Tuning a minibinder against a putative pre-16S rRNA nuclease

The target, a putative pre-16S rRNA nuclease from Anaerofustis, or possibly one domain of it: MKKRILALDYGDSRIGVAVSDALHITAQGICVIKRTKNIEEDIEKIKKYIKEYDTGLVILGHPLNLSGERGTRALVTEEFCDILKEKIDIPVELWDERLSTKEAERALEAGGVNWRKKREVIDMMAAQIILSSYLDYNNNLGGF

The starting binder, 63 residues long: DPEDEDEAEMRQFARNLARYAARELRRYAGNPNYRRIARRIFRIVRVLLQFLMREILRRRRQQ

Structure prediction before any mutation:
Amino acid sequence: MKKRILALDYGDSRIGVAVSDALHITAQGICVIKRTKNIEEDIEKIKKYIKEYDTGLVILGHPLNLSGERGTRALVTEEFCDILKEKIDIPVELWDERLSTKEAERALEAGGVNWRKKREVIDMMAAQIILSSYLDYNNNLGGF
Amino acid sequence: DPEDEDEAEMRQFARNLARYAARELRRYAGNPNYRRIARRIFRIVRVLLQFLMREILRRRRQQ
Repeated sequence: MKKRILALDYGDSRIGVAVSDALHITAQGICVIKRTKNIEEDIEKIKKYIKEYDTGLVILGHPLNLSGERGTRALVTEEFCDILKEKIDIPVELWDERLSTKEAERALEAGGVNWRKKREVIDMMAAQIILSSYLDYNNNLGGF
Repeated sequence: DPEDEDEAEMRQFARNLARYAARELRRYAGNPNYRRIARRIFRIVRVLLQFLMREILRRRRQQ
């Protein structure tokens, strides 16, 4: 059995979290971390999930602009990636996932269900989409 | 019956997602990256259906 993969959607005020199974086939959004003013507190919460889910790799969504250029969100995420790499002892990889939060919100609105805690659902979905994209690529499934 | 209401909501959600997917696929018809875009669209639909299933199960645990 492989160690699991944890995916993060690093937003301005919240971090969406998803985790894979031990076979690296499925992804599940599991929670949202509410960011604080203290990045080390935020990272400690991530470390708790890493331990709880026996994680061997962290995937951090890289929110490039549609053109593929590094916008403000991408630069902030890269800075967080560097800090996270220094604080944990497992690999952290940036993964190209443009518009995952915005697309999650659009698709959820198109579905027409009245979701309890919709903002948390959007963030968990975004993290799950990031991880699903990574797993699909590595398993050569293509997403259909 | 709460189970019938959940089933109707799931069917309406599935119809809405099918409409969403069709609209997005038409938007990108002829785009040279169509296969990649289509994969992304269907991934989003798959994820949303998983979240709906989780929400229905959550509602049943609270009954």

The binder lays two helices against the target. Helix 1 runs past target R106, A107, A110 and G111, while helix 2 reaches from R98 and D136 across M125, Q128 and I129 to W115. All structures and binding outcomes here are computed predictions, with no measured affinities behind them. Each variant is compared with the reference, the best design so far, initially the starting binder. Mutations always refer to the binder.

Does R27E+L48I+R54V weaken or strengthen the predicted grip? It weakens it. I48 keeps leucine's contacts with target A107, L108 and M125, but V54 loses arginine's hydrogen bond to the target G29 backbone. E27 removes a like-charge pairing with target R106 without forming a steady contact, and binder E24 loses its salt bridge to R106. These polar losses may outweigh new packing by binder F13 and L17.

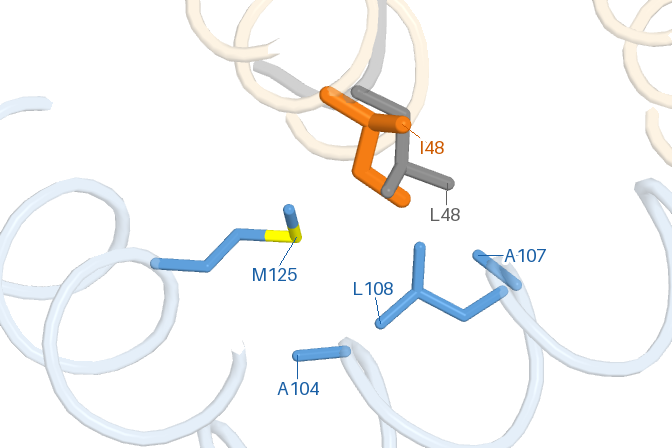
L48I beside target A107, L108 and M125, with the old side chain gray, the new one orange and target residues blue. Dashes in these pictures mark polar contacts in a single prediction; the text follows the consensus of the predictions, so the two can differ.

Is Y20L+E24A+I44V a stronger or weaker predicted binder than the reference? Much weaker, with no reliable placement on the target. In the reference, binder Y20 covers target A107 and A110, E24 pairs with R106, and I44 rests against E103. All three side chains shrink, which plausibly costs both packing and charge attraction.

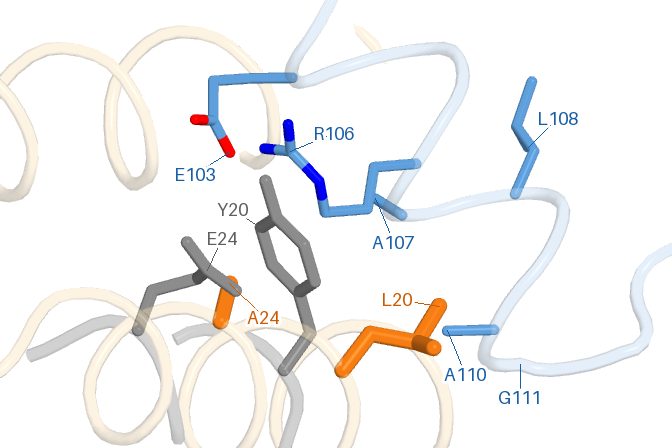
Y20L+E24A near target E103, R106, A107 and A110.

What does R23K+F51Y+L52N do to predicted binding? It weakens it, and the pose becomes uncertain. Binder R23 only grazes target A110, but F51 sits among W115, V121, M124, M125 and Q128, and L52 leans on W115. Adding a hydroxyl and an amide may suit this largely nonpolar patch poorly.

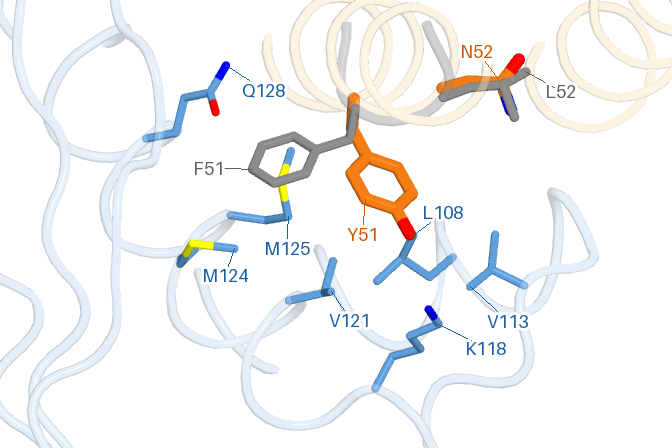
F51Y+L52N near target V113, V121, M124 and M125.

Does F42Y+L48Y+F51M loosen or tighten the modelled grip? It loosens it greatly, leaving no dependable pose. Binder F42 has no steady target contact, so the other mutations are likelier causes. Tyrosine may be too bulky for L48's place against target A107, L108 and M125, though the loss of the F51 ring cannot be judged separately.

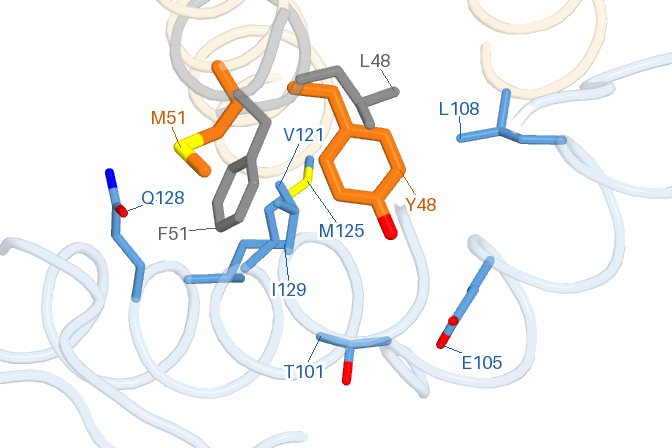
F51M+L48Y near target L108, V121 and M125.

Is N16Y+L17I+R43A expected to bind more or less strongly? Far less strongly, and its position is unresolved. Binder L17 makes only glancing contact, but N16 hydrogen bonds to the target G111 backbone, and R43 lies along S132 and S133 to form a salt bridge with D136. Alanine cannot make that bridge, and tyrosine probably cannot reproduce asparagine's short reach.

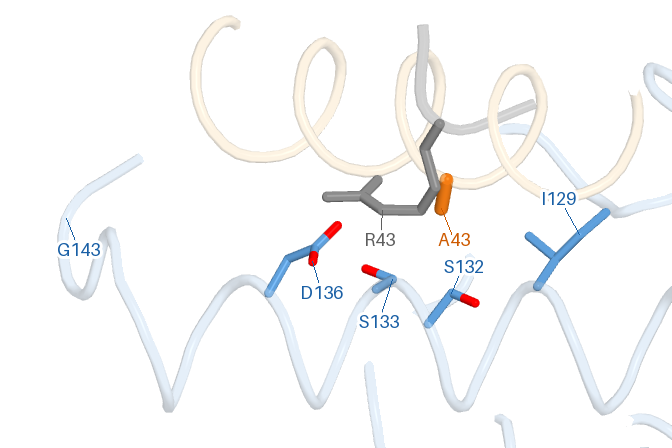
R43A near target S132, S133 and D136.

How does N16H+E55S affect predicted binding? It weakens it sharply, with no trustworthy pose. Histidine can donate a hydrogen bond, but its ring may not fit against target G111 as the N16 amide does. Serine is probably too short to replace binder E55 against target W115.

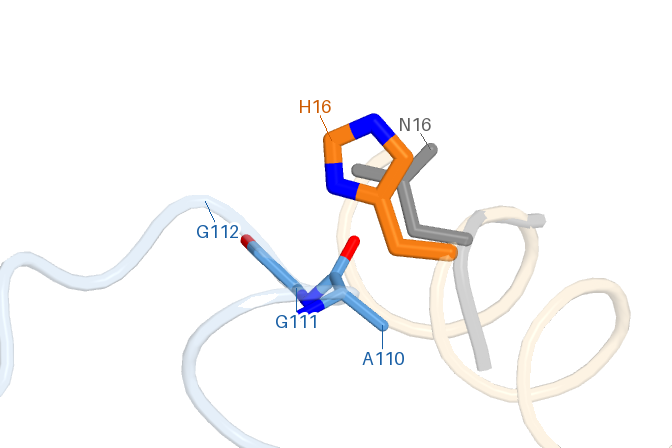
N16H beside target A110, G111 and G112.

Does E9K+L48V+F51M weaken or strengthen the computed hold? It weakens it greatly, and no clear arrangement emerges. The mutations reverse a charge beside target V113, put a beta-branched residue against A107, L108 and M125, and remove a ring beside W115. Valine favors helices less than leucine does, but these contacts do not identify a cause.

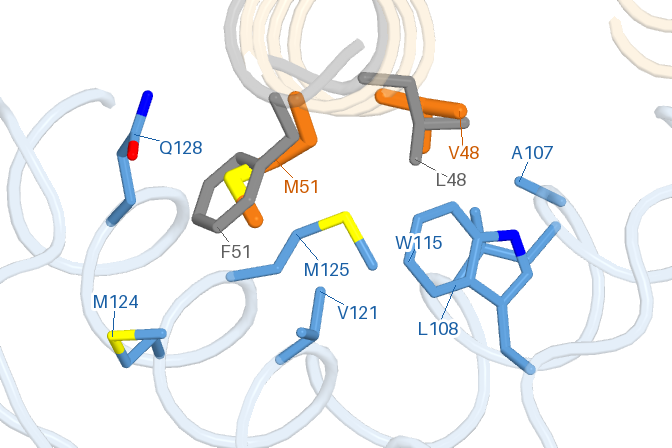
F51M+L48V near target L108, W115 and M125.

Is D4E+L17Q+R40Q a stronger or weaker predicted binder? Stronger, and it becomes the reference. Binder position 4 still has no steady contact. Q17 turns leucine's faint touch into a hydrogen bond with the target A107 backbone. Q40 keeps arginine's hydrogen bond to the R98 backbone but gives up its salt bridge to E103, which now hydrogen bonds with binder Y20. The new bonds plausibly outweigh that loss and the reduced packing of binder F13, although binder E24 now sits near the like-charged E103.

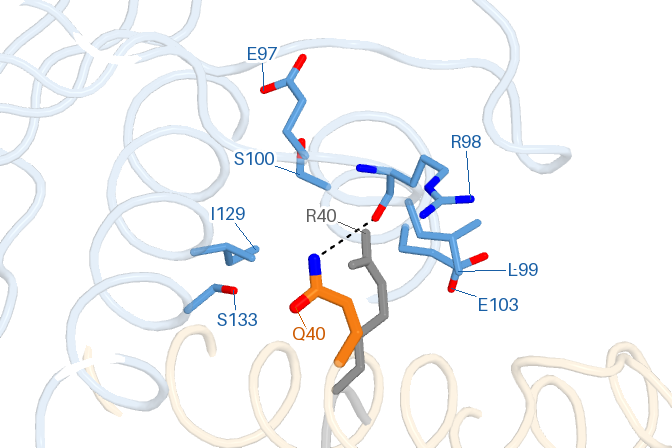
R40Q near target R98, L99 and E103.

What does R43K+F51Q+E55M do to modelled binding? It weakens it severely, leaving the pose in doubt. Lysine keeps the charge facing target D136 but lacks arginine's broad hydrogen-bonding tip. Q51 brings a polar amide to the patch around target M125, and M55 alters the contact with W115. Any of these could contribute.

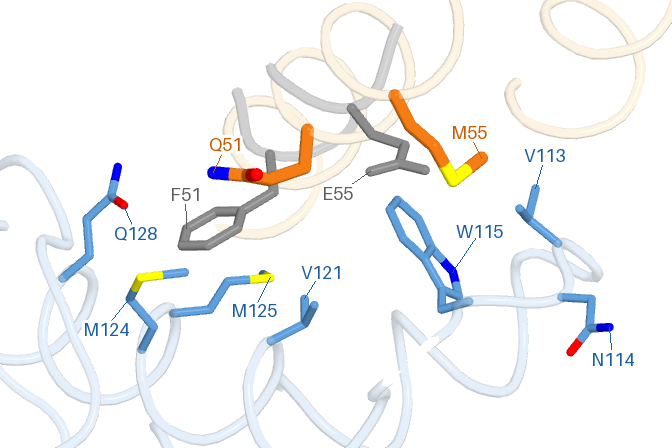
F51Q+E55M near target W115, V121 and M125.

Does Y28F+L48K loosen or tighten the predicted grip? It loosens it greatly, and the binder cannot be placed reliably. Binder Y28 lies against target L66 and L99 and hydrogen bonds to E103 using a hydroxyl that phenylalanine lacks. K48 brings a charge among target A107, L108, W115 and M125, where burying it would probably be costly.

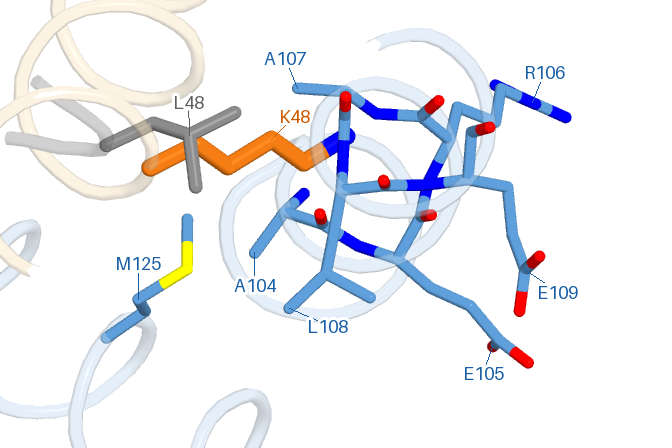
L48K, laid onto the earlier design's pose, near target A107, L108 and M125.

Is E24Q+N31E expected to be stronger or weaker than the reference? Stronger, so both mutations carry forward. Binder E24 faces another acid, target E103, and the similarly sized but neutral Q24 replaces that likely repulsion with a hydrogen bond. In the binder's loop, E31 settles against target L66, which asparagine only brushes, and binder I41 gains contact with E103. Relieving the repulsion is an appealing explanation, though it is not tested alone.

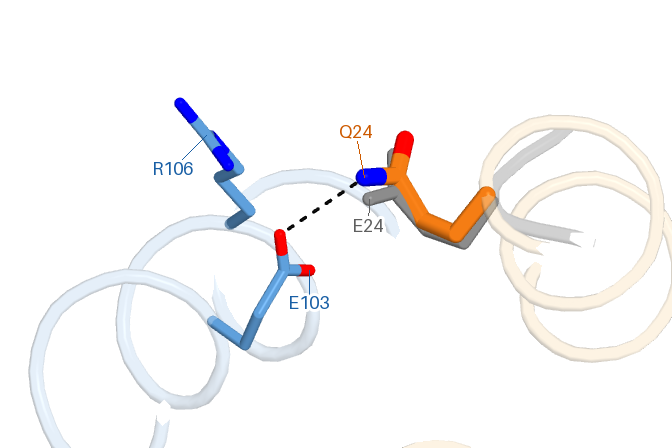
E24Q beside target E103 and R106.

How does Q40E+V47T+L48Y change predicted binding? It weakens it greatly, with no settled pose. Unlike Q40, glutamate cannot donate a hydrogen bond to the target R98 backbone, and it adds negative charge near E103. T47 puts a hydroxyl where valine meets target M125, Q128 and I129, and tyrosine may again crowd position 48.

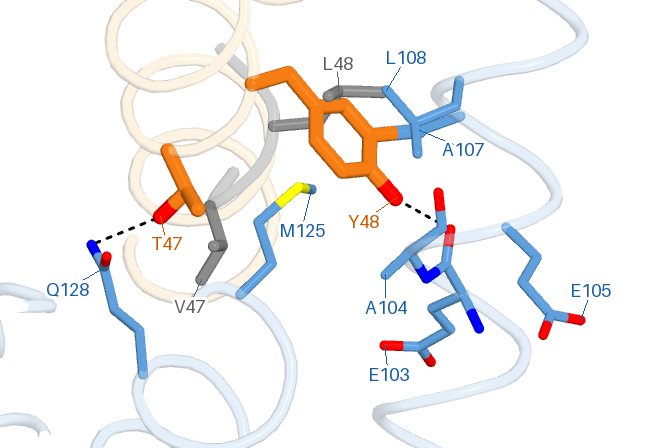
L48Y+V47T near target A107, L108, M125 and Q128.

Does N33D+R43H weaken or strengthen the modelled grip? It weakens it greatly. D33 trades a hydrogen bond to the target L66 backbone for a salt bridge with R98, while binder Q40 loses its bond to the R98 backbone. H43 touches target I129 but gives up arginine's contacts with S132, S133 and D136. The new salt bridge apparently cannot repay these losses.

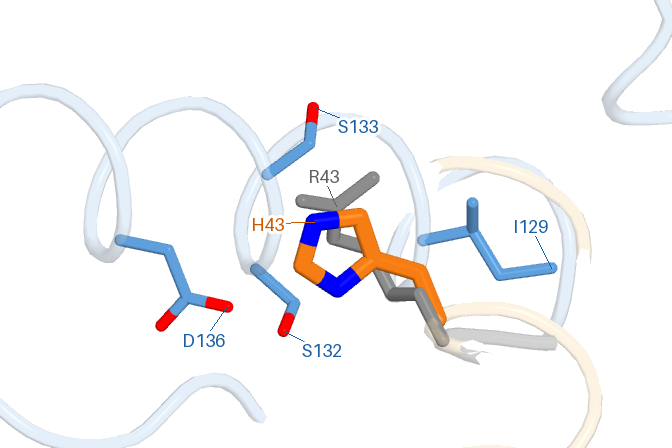
R43H near target I129, S132, S133 and D136.

Is F13A+R27P+L52Y a stronger or weaker predicted binder? Much weaker, and its placement is uncertain. A13 removes the ring lying over target G111, and Y52 adds bulk where leucine meets V113 and W115. P27 removes a positive charge near target R106, but proline is likely to disrupt helix 1.

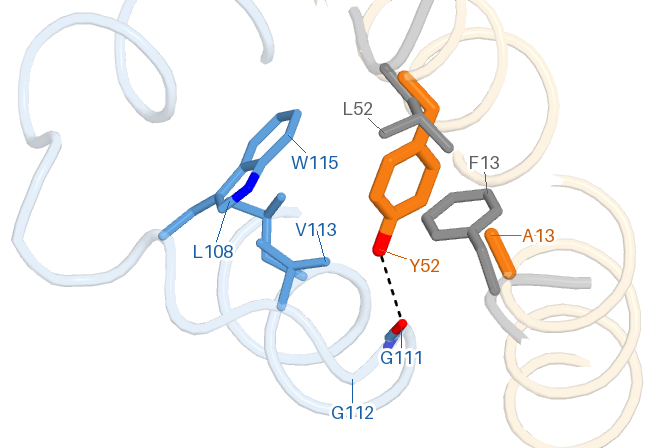
L52Y+F13A near target G111, V113 and W115.

What does Q17R+I44F do to computed binding? It weakens it sharply, without a credible pose. The longer arginine may be unable to repeat Q17's hydrogen bond to the target A107 backbone, and phenylalanine may overfill I44's space between target E103 and I129.

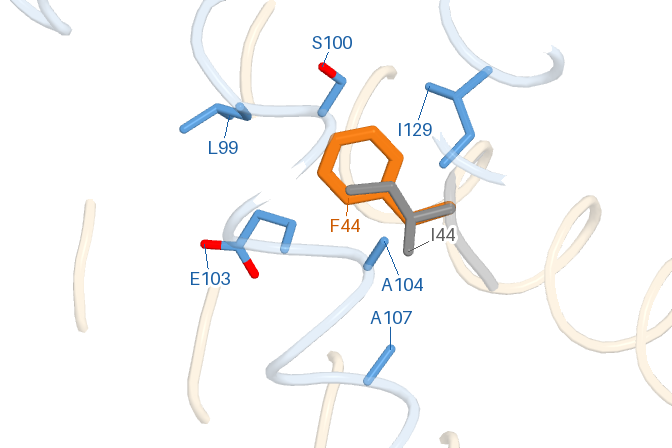
I44F near target E103, A107 and I129.

Does I37L+L48A+F51M loosen or tighten the predicted grip? It tightens it, and this variant becomes the reference. L37 keeps isoleucine's contacts with target L66 and L99. A48 only skims M125, and M51 keeps just W115 and M125 of phenylalanine's partners, while binder E9 and F13 gain contact with V113 and W115, respectively. Smaller or more flexible side chains may let the helices seat better, and leucine and alanine both favor helices. F51M also appears in two much weaker variants, so its effect may depend on its neighbors.

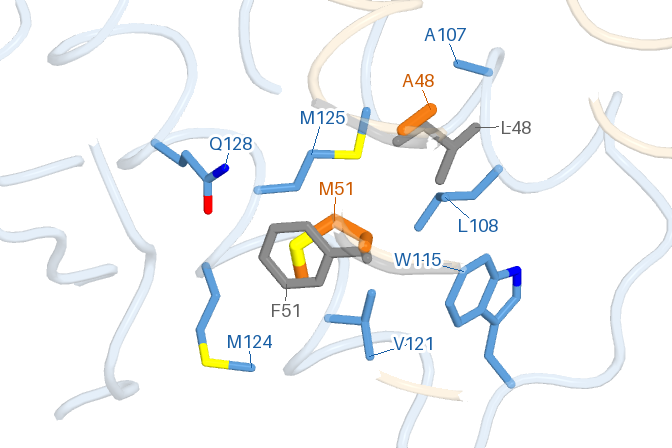
F51M+L48A near target L108, W115 and M125.

Is Y28E+L37S+A48L expected to bind more or less strongly? Far less strongly, with no dependable pose. Binder Y28 and L37 both cover target L66 and L99, so replacing them probably strips that nonpolar contact, and E28 also puts an acid near E103. The return of leucine at 48, present in earlier references, cannot be assessed separately.

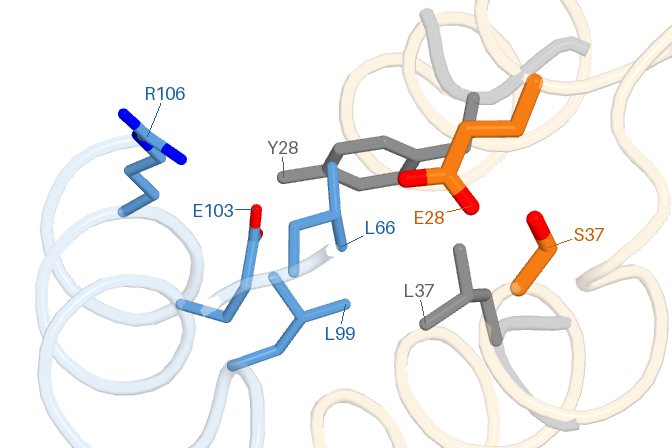
Y28E+L37S, laid onto the earlier design's pose, near target L66, L99 and E103.

How does L37K+Q50G+R59K affect predicted binding? It weakens it greatly. K37 loses target L66 and hardly reaches L99, G50 drops the hydrogen bond to Q128, and K59 loses a slight touch on V113 and N114. Binder Y28 also loses contact with L99, and Q24 its packing against E103. That end of the interface seems to loosen, and glycine may also destabilize helix 2.

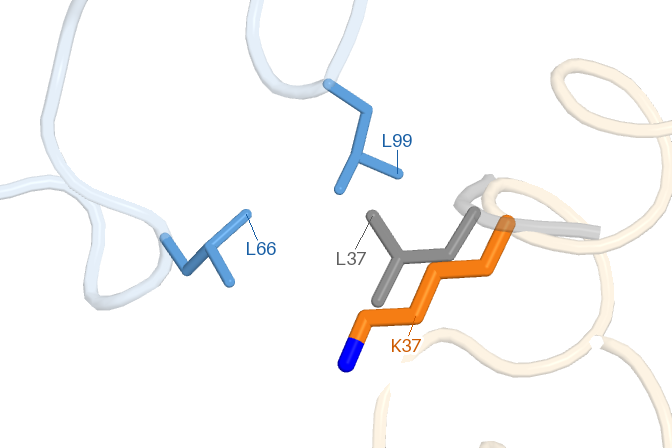
L37K beside target L66 and L99.

The best design overall carries D4E+L17Q+E24Q+N31E+I37L+R40Q+L48A+F51M and is predicted to bind far better than the start, with a confidently modelled interface: DPEEEDEAEMRQFARNQARYAARQLRRYAGEPNYRRLARQIFRIVRVALQMLMREILRRRRQQ

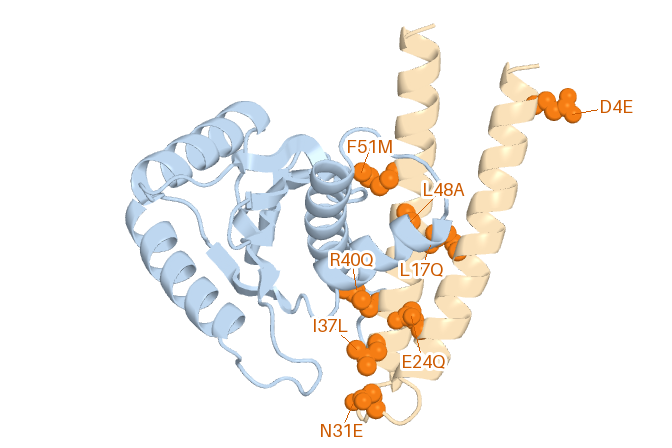
The final complex, with the target pale blue, the binder pale orange and side chains that differ from the start as orange spheres.

What does this target want from a binder? Since every variant combines mutations, single-position preferences are inferences. The predictions favor neutral hydrogen-bonding side chains along one stretch: binder N16, Q17 and Q40 for the backbone of target G111, A107 and R98, and Y20, Q24 and Y28 around E103. They also favor keeping binder R43 and R46 for target D136, and Q50 for Q128.

For nonpolar packing, they favor binder Y28 and L37 over target L66 and L99, I44 and V47 against I129, and F13, M51 and L52 around W115, with a small alanine at 48 alongside M51. They argue against acids facing target E103, polar or charged replacements in the nonpolar patches, aromatic bulk at binder 16, 44, 48 or 52, replacing R43, and proline or glycine within the helices.